Student: The binder covers a surface of the ribosomal protein eL30, from candidate division MSBL1, made of a short strand, nearby loops and helices, and the C-terminal tail.

The target is: MDVNEELRETESSGKIVLGSNETLDATRSGESKLTIISTTCPGDVEEDIRKYSGREKVPLYYYPGGGKELGLALGKPFLVSTMAIIDTGDSNIRELGDVLDEDQLE

The starting nanobody is: QVQLQESGGGLVQAGGSLRLSCAVSGIDVRRVVNYWYRQAPGKQRELVAIIATAKNKNYADSAKGRFTISRDNTKNTVYLQMDNLKPEDTAVYYCNAKLRARDYWGQGTQVTVSS

Predicted structure:
């Protein structure tokens, strides 16, 4: 799976929200189908996302790049530190995420 | 307070393996996402691997298929198993964790891969 291609497809045929406030709101409400976190997402925002996603059973995906890379993948001229997918459209992007289980060991 | 201490680096021949350790104190590793970065001389620091949980791991393209990140919650320690090492993997490897508005970094451990 090409993550960046699936992100573009999701934006084109589905519905996304971008940025810390909108992402937190969508995750807290359980509206998010997948919440994506970049490596540059502020630590307090990430902590709240983990809390709400666990409560609401929202899958998370840790993007292997910073907000600049994630913004570029979406074709945006600005940084995207975190985002939520409301409607996956025609993409398979939902397959990336997992509901975090704090006690899982390898 | 929060401290990260890398170990396990060294000199190894190409094709060899190393296991890096990042001992974490001052916070439970289960409450943070842990990262490994590396920086070669004259180059920018680059992401190597991410672990949020045992099942939620991601890798940079340069590490996929050769490196494995893992975590031992009872030892509060994060590991990076590096296999099939190449001279291009020569770098200082850093462990990182974020807590609120602060980034915590270890001092780094040198990995040198000879041809």
């Amino acid at each position: 799976m090409d993550v960046n291609e699936e992100l573009r497809e999701t934006e084109s045929s589905g519905k996304i929200v971008l940025g810390s406030n909108e992402t937190l709101d969508a995750t807290r409400s359980g509206e998010s189908k997948l919440t994506i976190i970049s490596t540059t997402c502020p630590g307090d925002v990430e902590e709240d996302i983990r809390k709400y996603s666990g409560r609401e059973k929202v899958p998370l995906y840790y993007y292997p790049g910073g907000g600049k890379e994630l913004g570029l993948a979406l074709g945006k001229p600005f940084l995207v530190s975190t985002m939520a997918i409301i409607d996956t459209g025609d993409s398979n992007i939902r397959e990336l995420g997992d509901v975090l289980d704090e006690d899982q060991l390898e | 307070q929060v401290q990260l201490q890398e170990s396990g680096g060294g000199l190894v021949q190409a094709g060899g393996s190393l296991r890096l350790s990042c001992a974490v104190s001052g916070i439970d590793v289960r409450r943070v996402v842990n990262y490994w970065y590396r920086q070669a001389p004259g180059k920018q620091r680059e992401l190597v691997a991410i672990i949020a949980t045992a099942k939620n791991k991601n890798y940079a393209d340069s590490a996929k298929g050769r490196f494995t990140i893992s975590r031992d919650n009872t030892k509060n320690t994060v590991y990076l198993q590096m296999d099939n090492l190449k001279p291009e993997d020569t770098a200082v490897y850093y462990c990182n964790a974020k807590l609120r508005a602060r980034d915590y970094w270890g001092q780094g451990t040198q990995v040198t891969v000879s041809s």

How are its variants judged?

Tutor: Every structure and binding outcome here comes from computation, not experiment. Each variant is compared with the parent sequence, the best design so far. Numbering is sequential along each chain, not an antibody scheme.

Student: What does A52I/Y59F/K98R do in the binder?

Tutor: It is predicted to destabilize the complex. In the parent sequence, A52 rests against target Y62 and L100, Y59 grazes target P64, and K98 hydrogen-bonds to the target's T39 backbone. The variant has no reliable pose, and no single swap can be blamed.

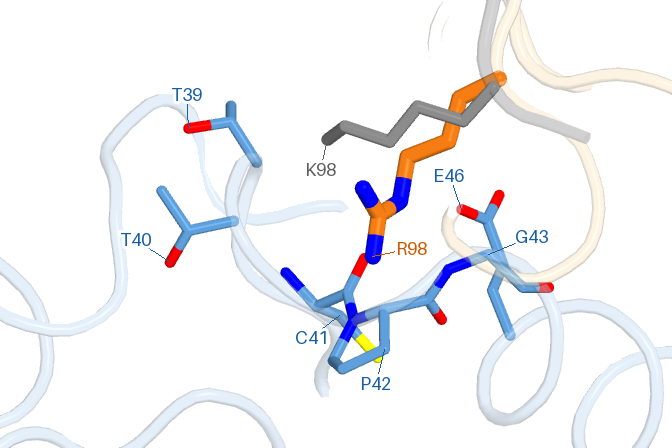
K98R overlaid on the earlier pose near target T39 and E46, with the old side chain gray, the new one orange and target residues blue. These views use one predicted model apiece and draw its polar contacts as dashes; only those that persist from model to model count as bonds in the text.

Student: And Y35L/I50L/K57S?

Tutor: The predicted effect is negative. Binder Y35 only skims the target, but I50 lies against target Y62 and K57 forms a salt bridge with target E106. Serine cannot keep that charge pair, which may contribute, though the new contacts are uncertain.

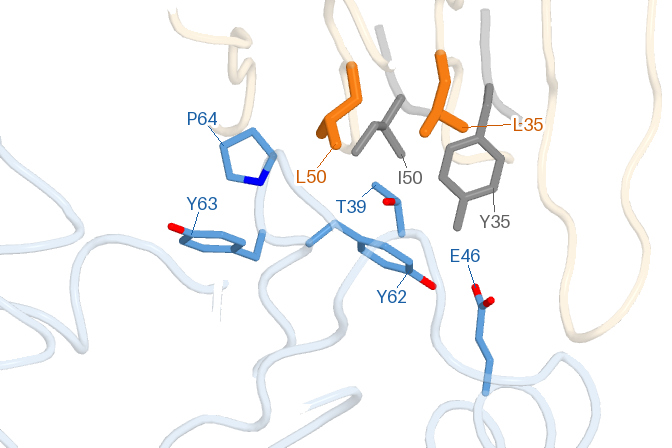
I50L and Y35L near target T39, E46 and Y62.

Student: What about K98R alone?

Tutor: That is also predicted to destabilize the complex. Arginine keeps the charge in CDR3, but its broader tip may not reproduce lysine's bond to target T39 in this setting. No dependable pose confirms that.

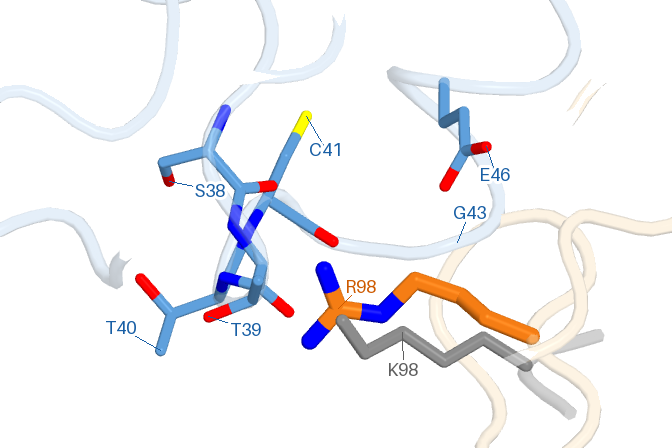
K98R on the earlier pose, beside target T39, C41 and E46.

Student: How does A52G fare?

Tutor: The predicted effect is strongly negative. Glycine removes the methyl group that meets target Y62 and L100, and it may loosen CDR2. Either could explain why the binder is no longer placed with confidence.

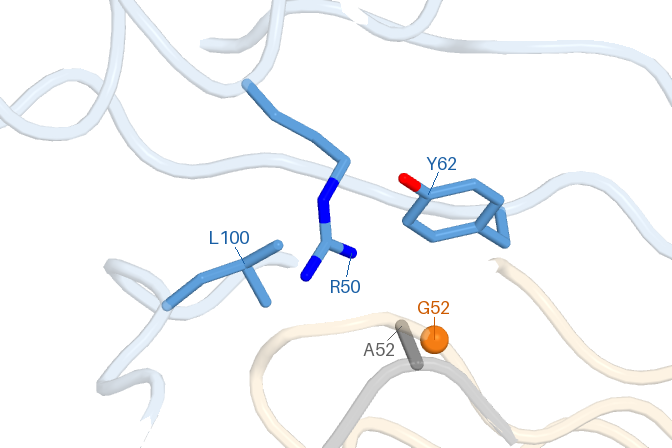
A52G on the earlier pose, with target R50, Y62 and L100.

Student: And K55N/K57R/Y59T?

Tutor: This variant is predicted to destabilize the complex. Binder K55 and Y59 make only glancing contacts, while K57 pairs with target E106. Arginine could in principle do the same, so without a clear pose the contacts leave this unexplained.

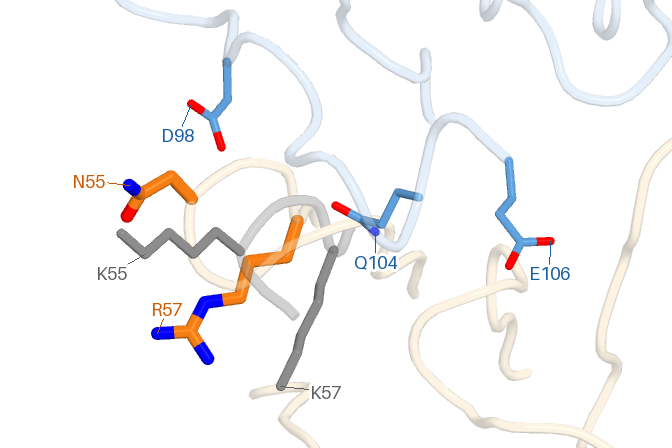
K55N and K57R near target D98, Q104 and E106.

Student: What comes of N56D/N58T/K98N?

Tutor: A large predicted destabilization. Binder N56 touches target L100, N58 meets target Y61 and bonds to the Y62 backbone, and K98 reaches target T39. The new arrangement is unresolved, but shorter side chains at 58 and 98 could forfeit both hydrogen bonds, and aspartate brings negative charge toward an acidic region.

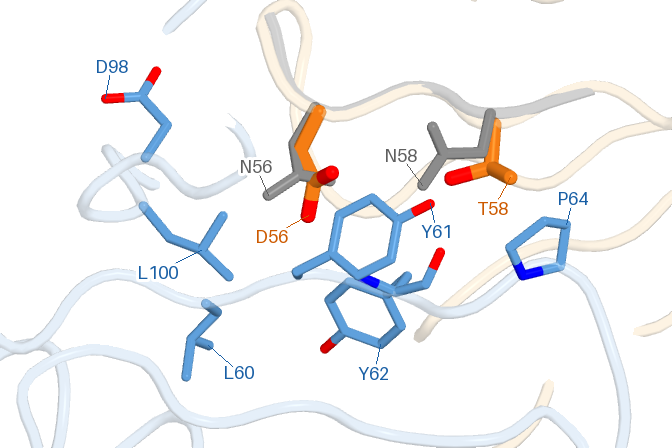
N56D and N58T on the earlier pose, near target Y61, Y62, D98 and L100.

Student: And V33I/T53P/R100M?

Tutor: Its predicted effect is negative. Binder V33 contacts target Y62, T53 contacts target L100, and R100 shares a backbone-to-backbone hydrogen bond with target D44. Proline might distort CDR2, and methionine removes a positive charge near acidic residues, but the variant's placement is too uncertain to say.

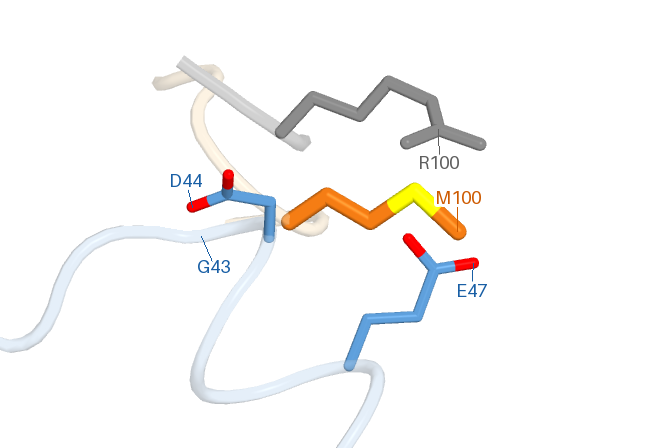
R100M on the earlier pose, beside target G43, D44 and E47.

Student: What about R31V/A54Y?

Tutor: The pair is predicted to destabilize the complex. Binder R31 brushes target R50, and A54 sits against target E106. Tyrosine may crowd the tail, or the lost charge may matter; no trustworthy pose distinguishes these.

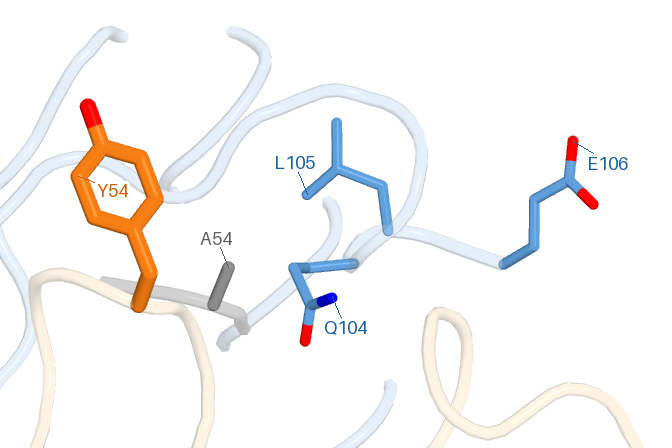
A54Y beside target Q104, L105 and E106.

Student: And I50F/N56W?

Tutor: The predicted effect is negative. Binder I50 and N56 lean on target Y62 and L100, respectively. The larger aromatic replacements find no convincing arrangement, perhaps for lack of room.

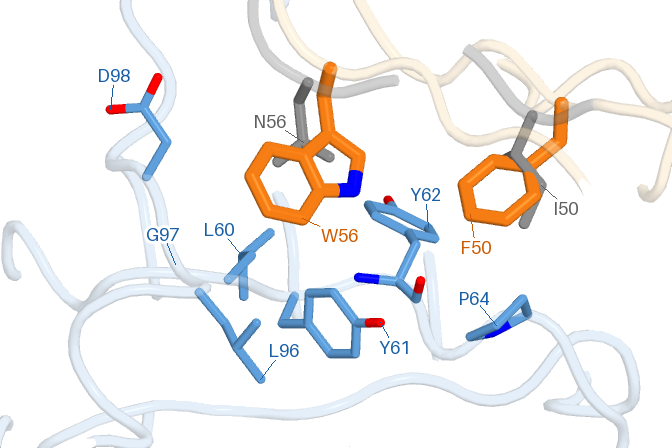
N56W and I50F near target Y61, Y62 and D98.

Student: What does A54V do?

Tutor: Predicted stability is essentially unchanged, so the parent sequence stays. Alanine's contact with target E106 gives way to a faint touch on L105, suggesting that this contact contributes little.

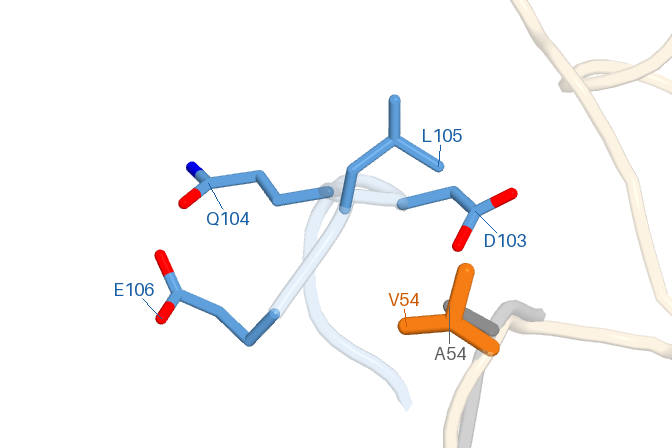
A54V beside target L105 and E106.

Student: How about V32A/N58V/K98R?

Tutor: It is predicted to stabilize the complex and becomes the parent sequence. Binder V58 gives up asparagine's hydrogen bond but fits against target Y61 and P64, rings that suit a nonpolar side chain. R98 keeps the bond to target T39 and adds a salt bridge with E46. Position 32 has no steady contact before or after.

Elsewhere, binder R30 meets target D103, the A52 backbone bonds to target Q104, and T53 trades target L100 for a hydrogen bond to D98. Since K98R alone is unfavorable, its value seems to depend on its companions, and no one swap earns the credit.

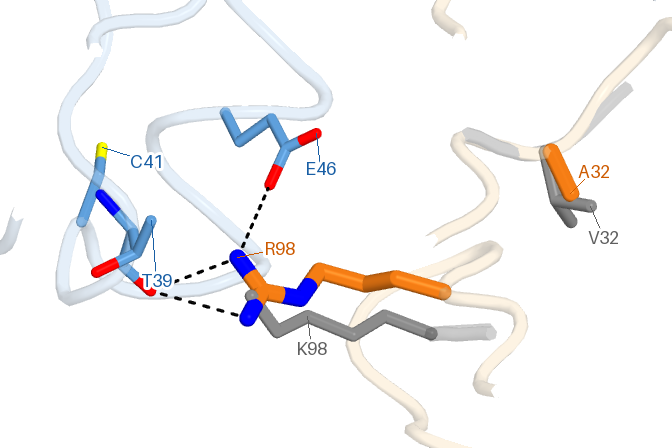
K98R and V32A with target T39, C41 and E46, the old binder overlaid on the new pose.

Student: What does V33I/T53I/Y59K do from there?

Tutor: It is predicted to destabilize the complex greatly. Isoleucine cannot make T53's side-chain hydrogen bond to target D98, and extra bulk at binder 33 may crowd target Y62. Y59 has only a light contact to lose. With no firm pose, these remain inferences.

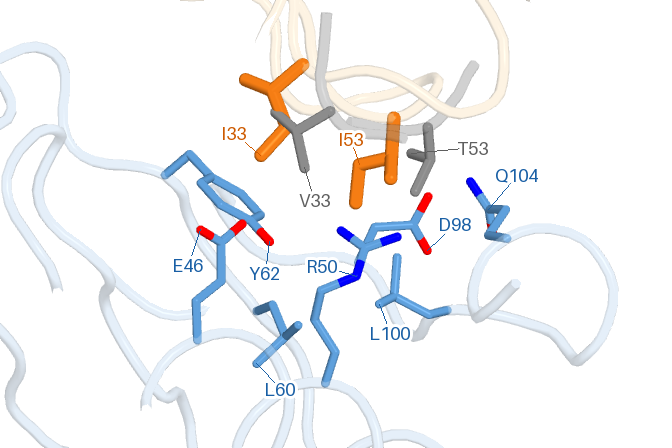
T53I and V33I near target Y62, D98 and Q104.

Student: And R31K/I50N/Y59L?

Tutor: The predicted effect is sharply negative. In this parent sequence, R31 engages target R50, Q104 and E106, I50 covers target Y62, and Y59 remains peripheral. The new contacts are unknown, but polar asparagine plausibly suits that ring poorly, and lysine may not replace arginine's network.

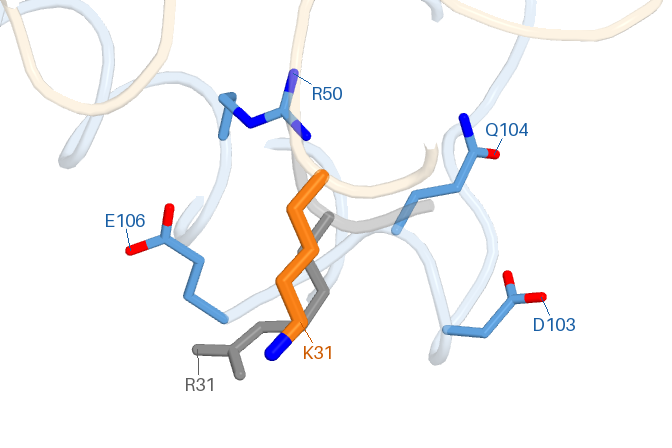
R31K with target R50, Q104 and E106.

Student: What about T53S/A101G?

Tutor: The predicted effect is positive, and both swaps carry forward. Binder 53 goes from bonding to target D98 and resting on Q104 to scarcely reaching either. Binder 101 eases off target G43, and K55 loses its packing against target D98. These thinner contacts do not explain the gain.

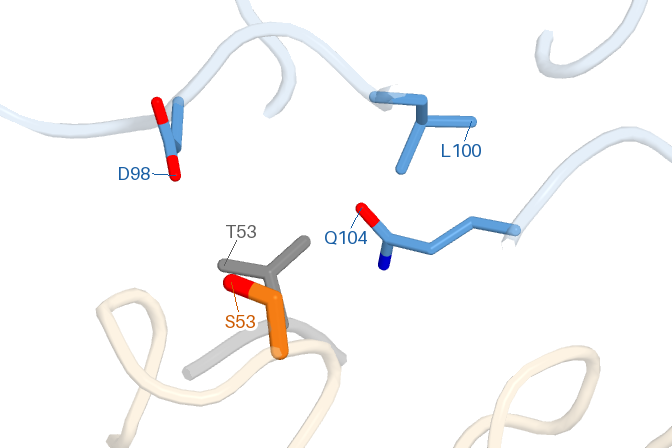
T53S near target D98, L100 and Q104.

Student: And A52S/S53H?

Tutor: Together they are predicted to destabilize the complex severely. Binder A52 nestles against target Y62, its backbone bonded to Q104, while S53 hardly touches the target. A hydroxyl may be unwelcome at 52, or histidine too large at 53, though the variant cannot be reliably positioned.

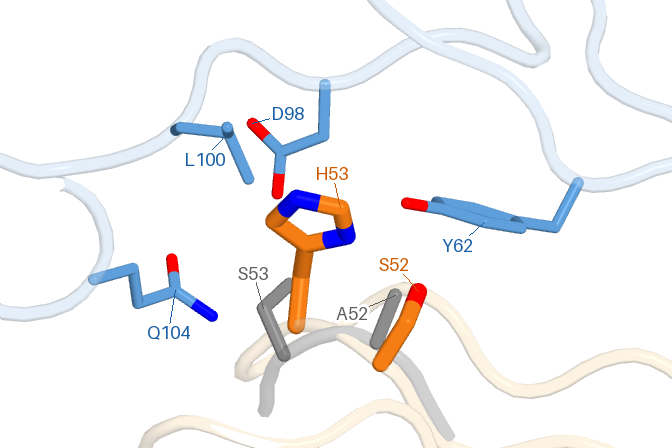
S53H and A52S near target Y62, D98 and Q104.

Student: What does N56Q do?

Tutor: It is predicted to stabilize the complex greatly and joins the parent sequence. Asparagine hydrogen-bonds to the target's L60 backbone. Glutamine bonds to the backbones of both L60 and Y62, lies against Y61 and bonds to D98. One extra methylene apparently lets the amide reach more partners along the strand. Binder L47 also gains contact with target T39, while A52 loses its bond to target Q104.

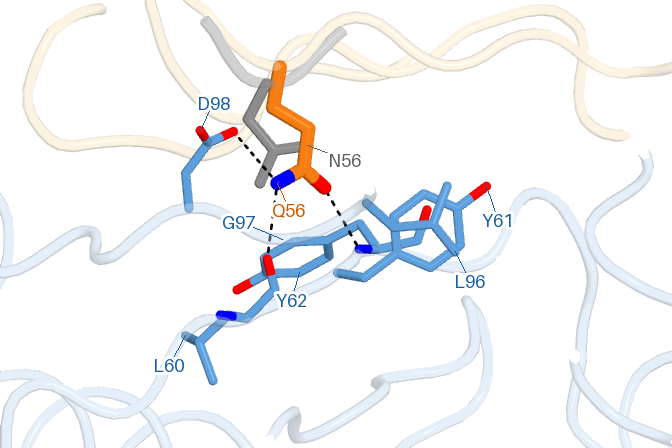
N56Q with target L60, Y61, Y62 and D98.

Student: And Y59M/G101M?

Tutor: The predicted effect is negative. Binder 59 still only grazes target P64, while M101 settles against target G43 and D44, where glycine has little contact. Binder R30, A52 and K55 gain interactions too. However, Q56 loses its bond to target D98, and L47 and R98 lose packing against target T39 and E46, respectively. Those losses may outweigh the additions.

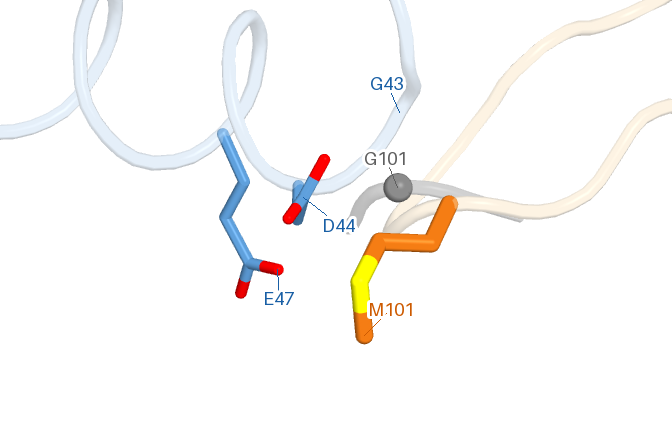
G101M beside target G43, D44 and E47.

Student: Which design comes out best overall?

Tutor: The one carrying V32A/T53S/N56Q/N58V/K98R/A101G, which has a confidently modelled interface and is predicted to form a far more stable complex than the starting nanobody.

Its sequence is: QVQLQESGGGLVQAGGSLRLSCAVSGIDVRRAVNYWYRQAPGKQRELVAIIASAKQKVYADSAKGRFTISRDNTKNTVYLQMDNLKPEDTAVYYCNARLRGRDYWGQGTQVTVSS

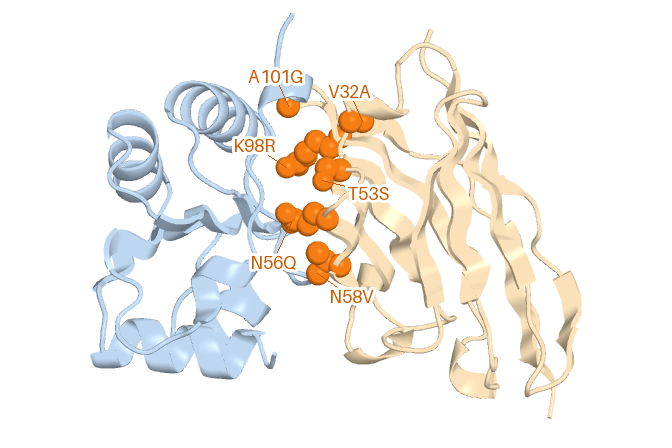
The whole final complex, with the target pale blue, the binder pale orange and side chains that differ from the start as orange spheres.

Student: So what does this target want from a binder?

Tutor: The predictions favor compact nonpolar side chains around the target's strand and adjoining loop: binder V33, I50 and A52 on target Y62, V58 on target Y61 and P64, and framework L47 on target T39 and P64. Glutamine at binder 56, bonding to the strand's backbone and target D98, is the clearest single gain.

Arginines serve the acidic flanks. Binder R31 pairs with target E106 and bonds to the L105 backbone. Binder R98 pairs with target E46 and, in the final model, bonds to the C41 backbone, though it is favored only when introduced with V32A/N58V.

The predictions argue against glycine at binder 52. Less certainly, because those swaps come in groups, they also disfavor replacing I50, putting larger residues at 33, 52 or 53, and placing aspartate or tryptophan at 56. More contacts alone do not guarantee a better predicted complex.